Designing a minibinder against YbcJ

The target was the putative RNA-binding protein YbcJ from Escherichia coli.

Target sequence: MATFSLGKHPHVELCDLLKLEGWSESGAQAKIAIAEGQVKVDGAVETRKRCKIVAGQTVSFAGHSVQVVA

Starting binder sequence: SFMREIRREVYWRKIDGRPEEAARLILELLSPEEIIAVVRALFPDSDEDADRLERVVRNSGREEVYREVVRLIRA

Backbone model:
């Protein structure tokens, strides 16, 4: 499974993670995908675009997944 | 990939409150098309802002591009 390292940062916002991984072409598309319930955090649909994702959580969208790590 | 690493470097600089540094990184390392791709991916919340960025990049000098990129990072 692919990983995303937070480095020294305590979290990444969900919509930003989609953009950083290249799973969406724009911030607007990322936010729409989340609002429409297409994104899961730890297997559960998450609709809050600014949900803070911390180390240990797994995010999935459109056949992609990533585990967030320290 | 190079573009993923650039997206991460730009993003964390924004989060750390250094939008001018992020914009300089973008303009120093990226071609015009890459600038459009990275900034469009990360910053504008609307198609109108994204389309304006593209027009500025294609039709303006580096100072105008820099200012538009900083504006979008801060937005």
């Amino acid at each position: 499974m692919a990983t995303f390292s937070l480095g020294k940062h305590p979290h990444v916002e969900l919509c930003d993670l989609l953009k950083l991984e290249g799973w969406s072409e724009s911030g607007a598309q990322a936010k729409i995908a989340i609002a429409e319930g297409q994104v899961k955090v730890d297997g559960a649909v998450e609709t809050r675009k600014r949900c803070k994702i911390v180390a240990g959580q797994t995010v999935s969208f459109a056949g992609h997944s990533v585990q967030v790590v320290a | 990939s190079f573009m993923r690493e650039i997206r991460r470097e730009v993003y964390w600089r924004k989060i750390d409150g250094r939008p001018e540094e992020a914009a300089r990184l973008i303009l120093e390392l990226l071609s015009p098309e890459e600038i459009i791709a990275v900034v469009r991916a990360l910053f504008p919340d609307s198609d109108e802002d994204a389309d304006r960025l593209e027009r500025v990049v294609r039709n303006s000098g580096r100072e105008e591009v820099y200012r538009e990129v900083v504006r979008l990072i801060r937005a």

All structures and changes in binding described here were predicted by computation, and none was observed in an experiment.

Trial 1. Arg8→Ala + Arg40→Leu + Leu42→Val in the binder left predicted binding about the same as in the starting design, which remained the best design so far. Ala8, in the first helix, gave up arginine's salt bridge to target Glu21 and most of its contact with target Phe4. In the third helix, Val42 stopped packing against target Lys19 but kept its backbone hydrogen bond to it, while position 40 stayed at the fringe. The lost contacts therefore seemed dispensable.

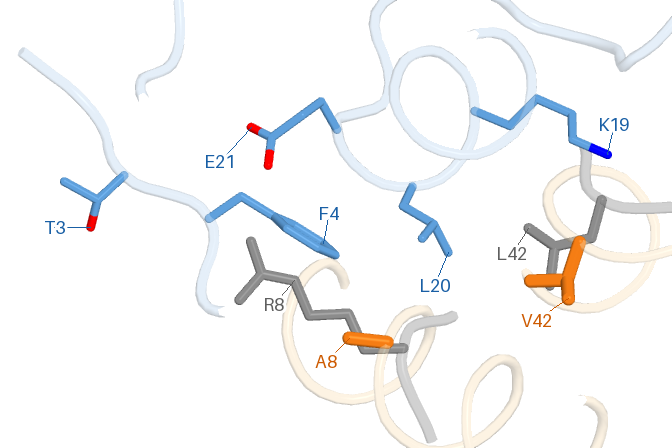
Arg8→Ala and Leu42→Val are shown with old side chains in gray, new ones in orange, and target residues including Phe4, Lys19 and Glu21 in blue. Each close-up shows one of several predicted models, with close polar atoms joined by dashes; a bond that most other predictions lack is treated as absent in the text.

Trial 2. With Arg4→Leu + Ala41→His + Leu42→Glu, predicted binding was far weaker. His41 gained a hydrogen bond to the backbone of target Lys19, but Glu42 lost both the packing and the hydrogen bond that leucine had made with that lysine. Binder Arg7 also lost its hold on target Leu20. A carboxylate may be poorly suited beside Leu20 and the hydrocarbon stem of Lys19, although this replacement was not tested alone.

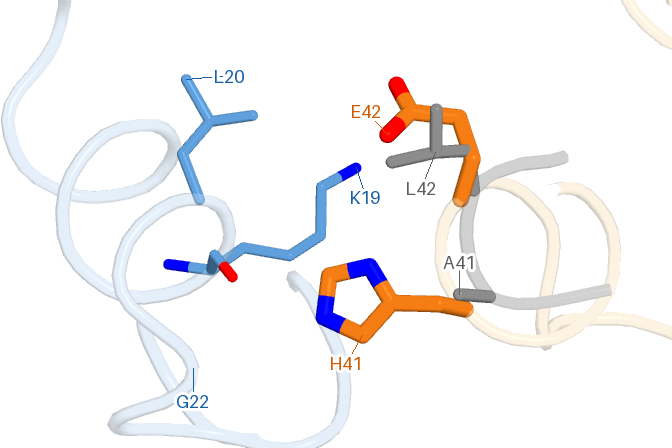
Ala41→His and Leu42→Glu appear by target Lys19, Leu20 and Gly22, with the old binder laid onto the new pose.

Trial 3. Arg4→Met + Tyr11→Trp + Asp45→Trp made predicted binding much weaker. Tyr11, in the first helix, had rested against target Val12, Asp16 and Leu20 and hydrogen-bonded to that aspartate. Tryptophan, bulkier and without a hydroxyl, lost the bond and the Val12 contact. The replacement at loop position 45 removed a salt bridge to target Lys31. New packing by Met4 against target Glu21 and Gly22 apparently could not repay these losses.

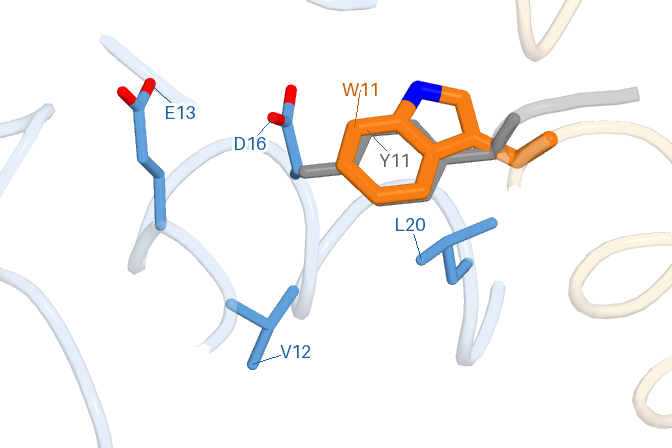
Tyr11→Trp is shown with target Val12, Glu13, Asp16 and Leu20.

Trial 4. Predicted binding was essentially unchanged by Arg7→Tyr + Glu28→Arg + Ala41→Arg, and the set was not kept. Arg7, in the first helix, had hydrogen-bonded to the backbone of target Lys19 and Leu20 and lain against Leu20, which tyrosine only grazed. In possible compensation, Arg41 bonded to the Lys19 backbone and packed against that residue, and binder Leu42 reached Leu20. Position 28, in the second helix, had no lasting target contact before or after.

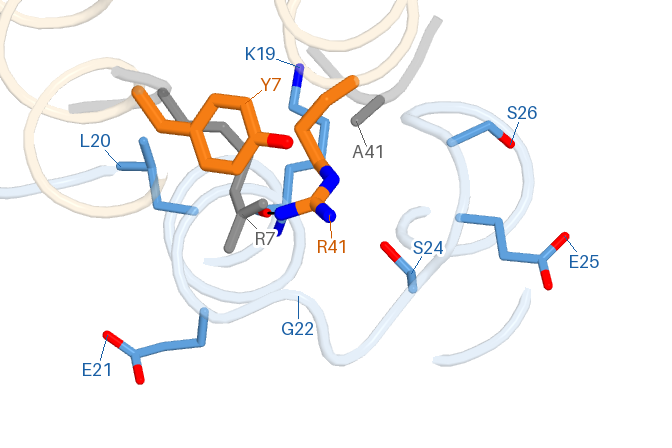
Ala41→Arg and Arg7→Tyr are drawn with target residues including Lys19, Leu20 and Glu25.

Trial 5. Trying Trp12→Tyr + Arg40→Thr + Leu42→Tyr gave far weaker predicted binding. The binder could no longer be placed reliably, so its new contacts were unknown. Trp12, in the first helix, had lain against target Phe4 and His9, and a smaller ring might cover them less well. Tyrosine at position 42 might also have crowded target Lys19.

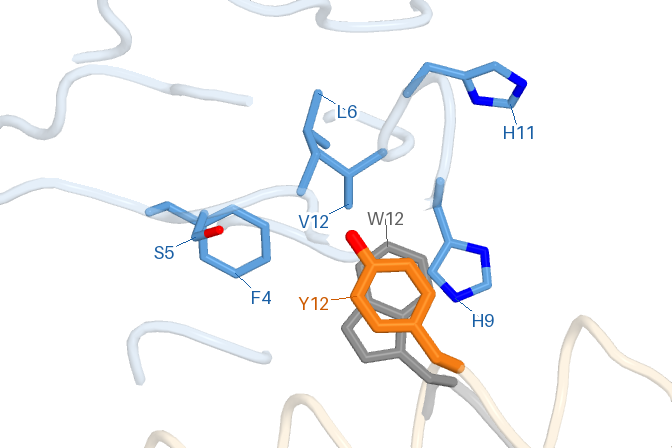
Trp12→Tyr is shown among target residues including Phe4, Leu6, His9 and Val12.

Trial 6. Arg7→Tyr + Ala41→Arg led to weaker predicted binding. Tyr7 again lost arginine's hydrogen bonds, but this time Arg41 leaned on target Lys19 without bonding to it, and binder Leu42 lost its own bond there. Binder Arg8 gained one to the backbone of target Thr3. The only difference from trial 4 was the absence of Glu28→Arg, which suggested that it had helped indirectly in that combination.

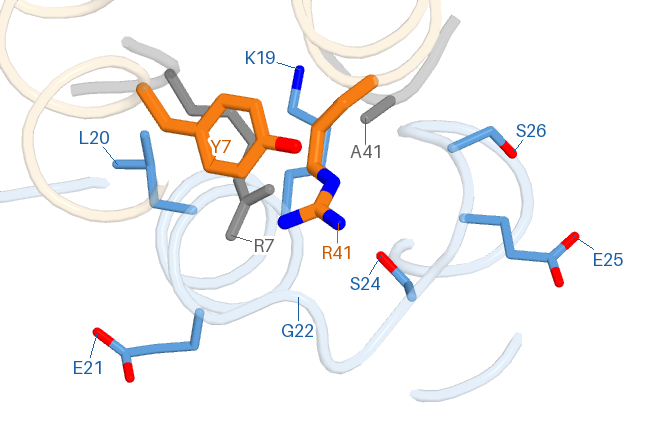
Ala41→Arg and Arg7→Tyr appear beside target residues including Lys19, Leu20 and Glu21.

Trial 7. After Arg7→Asn + Trp12→His, predicted binding was much weaker, and no trustworthy arrangement of the complex emerged. Asparagine may be too short to reach the target backbone at Lys19 and Leu20, and histidine offers target Phe4 less nonpolar surface than tryptophan does. Either change, or both, could have been responsible.

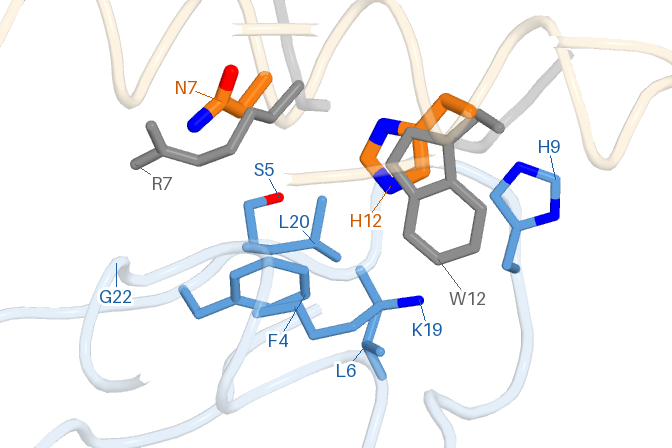
Trp12→His and Arg7→Asn are shown with target residues including Phe4, His9, Lys19 and Leu20.

Trial 8. The pair Arg40→Asp + Leu42→Gln weakened predicted binding. Gln42 kept the backbone hydrogen bond to target Lys19 but lost the packing, and Asp40 lost arginine's faint contact with target Glu25, Ser26 and Gly27. Valine had given up the same packing in trial 1 with no net cost, so glutamine's polarity may have mattered more than the missing contact. A contribution from Asp40 could not be excluded.

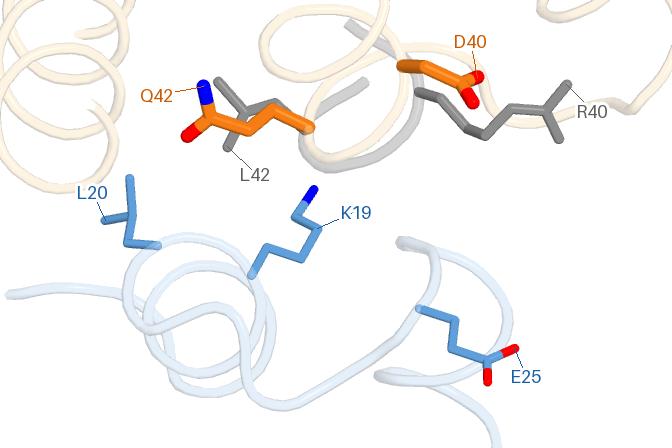
Leu42→Gln and Arg40→Asp are drawn with target Lys19, Leu20 and Glu25.

Trial 9. Ser46→Asp + Ser60→Gly + Ala75→Gln made little difference to predicted binding, and the starting sequence remained the best design so far. All three positions lay in loops and had no persistent contact with the target in either form. Binder Arg8 picked up a hydrogen bond to the backbone of target Thr3, without evident benefit.

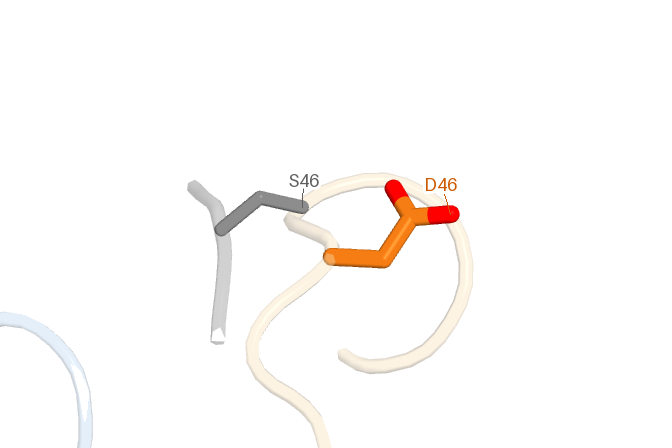
Ser46→Asp is shown, with no target residue near enough to draw.

Trial 10. For Trp12→Lys + Ile15→Glu, predicted binding came out far weaker, and the binder's position on the target became uncertain. Both replacements put charges where the first helix had been nonpolar: Trp12 had covered target Phe4 and His9, and Ile15 had brushed His9. As in trials 5 and 7, losing the broad indole ring was a plausible cause.

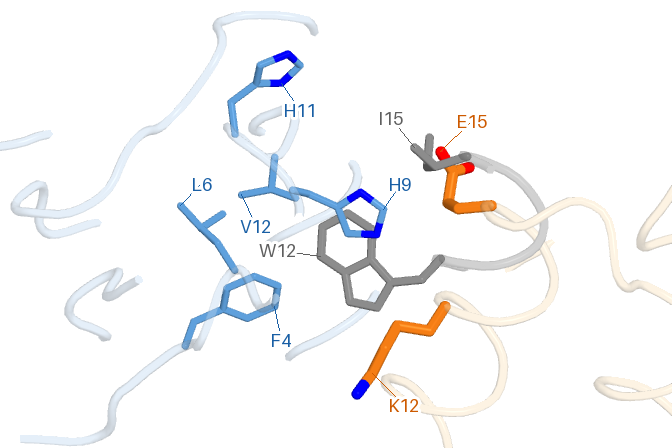
Trp12→Lys and Ile15→Glu appear with target Phe4, Leu6, His9, His11 and Val12.

Trial 11. With Arg8→Gln + Arg40→Asp + Val65→Ile, predicted binding was slightly stronger, and this became the best design so far. Gln8 still lay against target Phe4 but had no salt bridge to target Glu21, a further sign that position 8 did not need a charge. Asp40 only skimmed target Glu25, and Ile65, in the fifth helix, did not engage the target. These contacts did not explain the small gain, but the tolerance of Asp40 pointed to Gln42 as the likelier problem in trial 8.

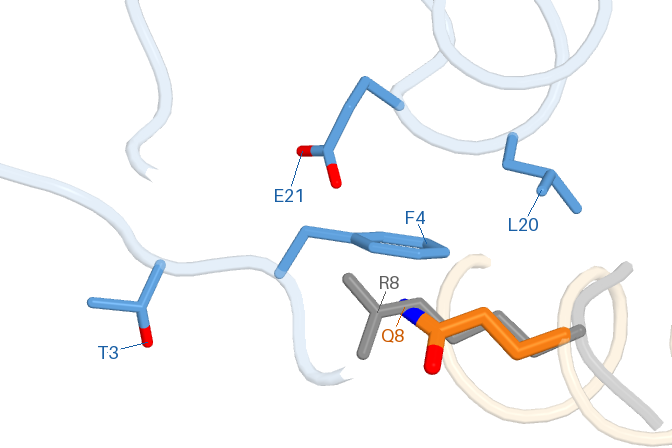
Arg8→Gln is shown with target Thr3, Phe4, Leu20 and Glu21.

Trial 12. Arg7→Tyr + Leu42→Met + Asp49→Thr made predicted binding far weaker than in the best design so far. Tyr7 lost the hydrogen bond and packing with target Leu20, whereas Met42 kept the backbone bond to target Lys19 and position 49 stayed off the interface. Elsewhere, binder Gln8 lost its packing with target Phe4, and binder Trp12 with target Val12. Binder Arg18 also came close to the like charge of target Lys8. Removing Arg7 may have let the first helix sit less favorably.

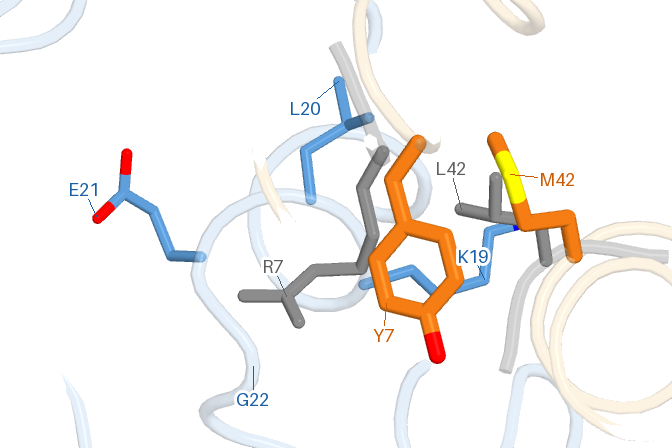
Arg7→Tyr and Leu42→Met are drawn with target Lys19, Leu20, Glu21 and Gly22.

Trial 13. Pro44→Val + Ser60→Gly + Tyr66→Phe gave stronger predicted binding, and all three were carried forward. Val44, in a loop, made glancing contact with target Ser26 and Gly27, where proline had made no lasting contact. Gly60 and Phe66 remained outside the interface. Removing proline may have freed the loop, or phenylalanine may have improved the binder's internal packing, but the contacts alone did not account for the gain.

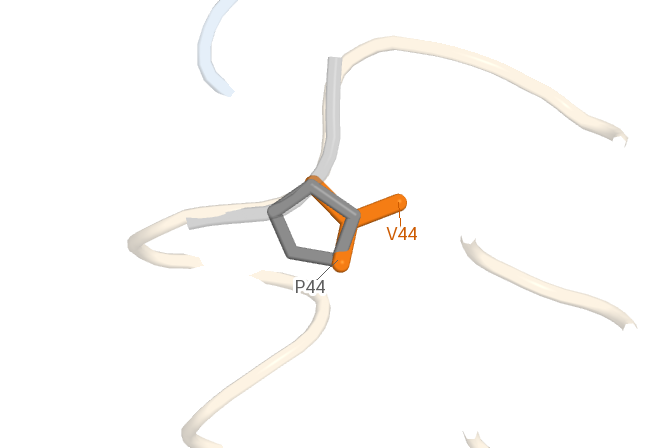
Pro44→Val is shown, with no target residue within drawing distance.

Trial 14. Adding Ile6→Met + Glu54→Arg made predicted binding slightly stronger, and the result became the best design so far. Neither position 6, in the first helix, nor position 54, in the fourth, touched the target consistently before or after. Any benefit was presumably indirect, perhaps through the binder's fold or overall charge.

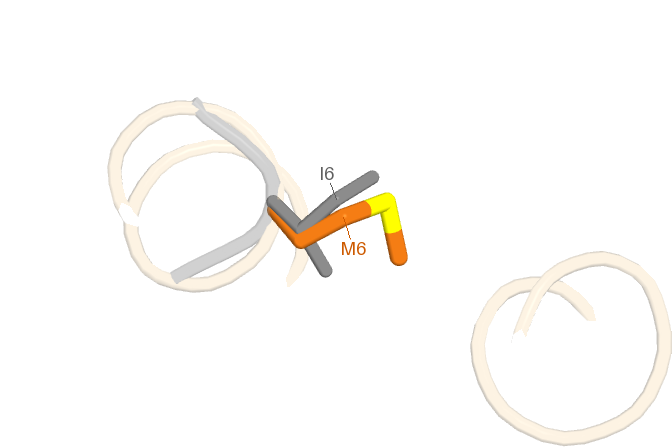
Ile6→Met appears without target residues, as none lay close enough.

Trial 15. Trp12→Leu + Asp16→Gln in the binder left predicted binding much weaker, with no dependable placement on the target. Trp12 had by now nestled against target Phe4, Leu6, His9 and Val12, and binder Asp16 had hydrogen-bonded to His9. Leucine is nonpolar but lacks a broad, flat ring, so hydrophobicity alone may not satisfy this patch. Replacing the aspartate could also have contributed.

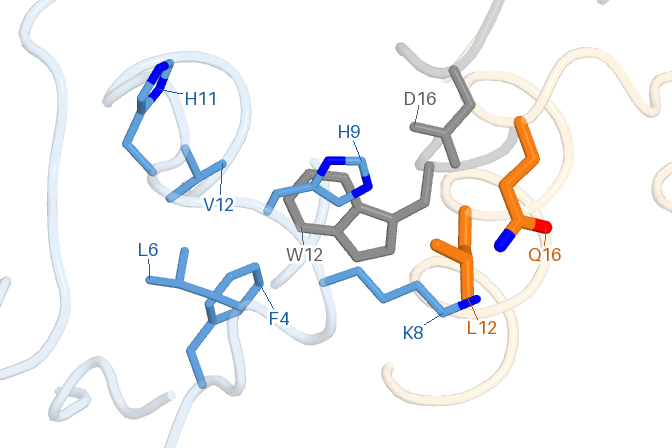
Trp12→Leu and Asp16→Gln are shown with target residues including Phe4, Leu6, His9 and Val12.

Trial 16. Under Leu29→Ala + Asp40→Arg + Ser46→Asp, predicted binding stayed about level, so the set was not adopted. The restored Arg40 formed a salt bridge with target Glu25, binder Ala41 made a backbone-to-backbone hydrogen bond with the same residue, and binder Asp45 settled against target Gly27. Positions 29 and 46 stayed clear of the target. Exposed polar contacts often gain little over contact with water, or Ala29 may have offset a gain by loosening the binder's fold.

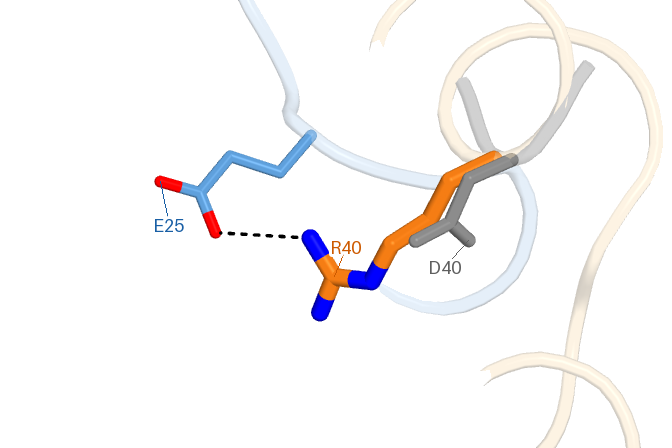
Asp40→Arg is drawn with target Glu25.

Trial 17. Glu9→Pro + Glu48→Asp + Val69→Ile produced far weaker predicted binding, and the complex could not be modelled with confidence. None of the original residues had made lasting target contact. Position 9, however, sat in the first helix between binder Arg7 and Tyr11. Proline lacks the backbone amide hydrogen that a helix uses for hydrogen bonding, so it probably distorted the support for those side chains.

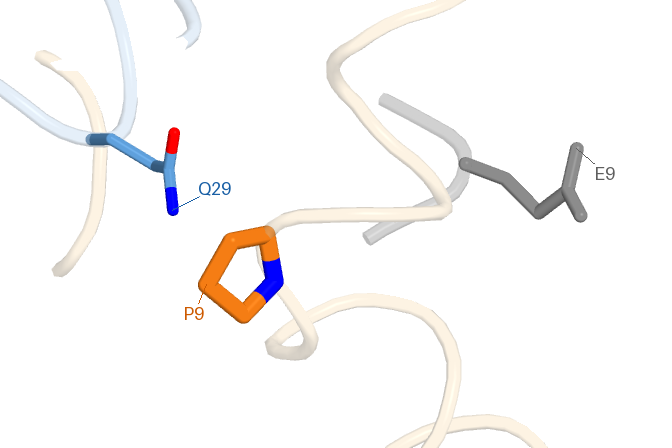
Glu9→Pro is shown with target Gln29, the old binder laid onto the new pose.

The best design overall came from trial 14, and its predicted binding was far stronger than that of the starting design. It carried Ile6→Met + Arg8→Gln + Arg40→Asp + Pro44→Val + Glu54→Arg + Ser60→Gly + Val65→Ile + Tyr66→Phe.

Final binder sequence: SFMREMRQEVYWRKIDGRPEEAARLILELLSPEEIIAVVDALFVDSDEDADRLRRVVRNGGREEIFREVVRLIRA

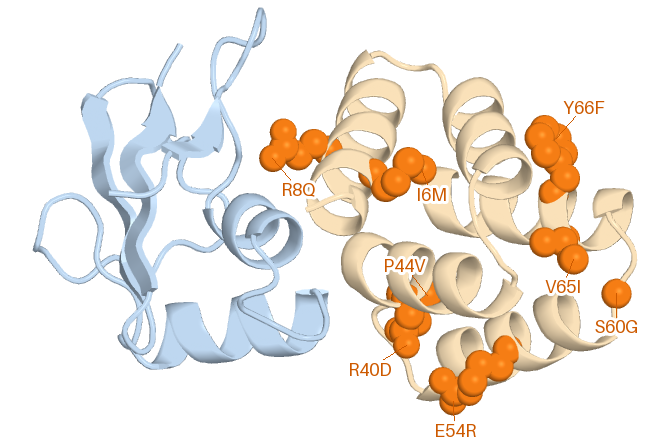
The whole final complex is shown with the target in pale blue, the binder in pale orange, and side chains that differ from the start as orange spheres.

Against this target, the predictions favored an unbroken first helix carrying most of the interface. They favored tryptophan at binder position 12, covering target Phe4, Leu6, His9 and Val12. At position 11 they favored tyrosine, which lay against target Val12 and Leu20 and hydrogen-bonded to target Asp16. At position 7 they favored arginine, a long hydrogen-bond donor able to reach the target backbone at Lys19 and Leu20. In the third helix, position 42 appeared to suit a modest nonpolar side chain, such as leucine or valine, beside target Lys19.

The confidently modelled final interface also paired binder Arg4 with target Thr3 and Glu21, binder Asp16 with target His9, and binder Asp45 with target Lys31. Binder positions 8 and 40 tolerated varied side chains, and the predicted gains came from sets that preserved the central contacts while changing the rim or the body of the binder.

The predictions argued against replacing Trp12 or Tyr11, removing Arg7 without compensation, making position 42 polar, or putting proline in the first helix. Because every trial combined replacements, each of these preferences remained an inference.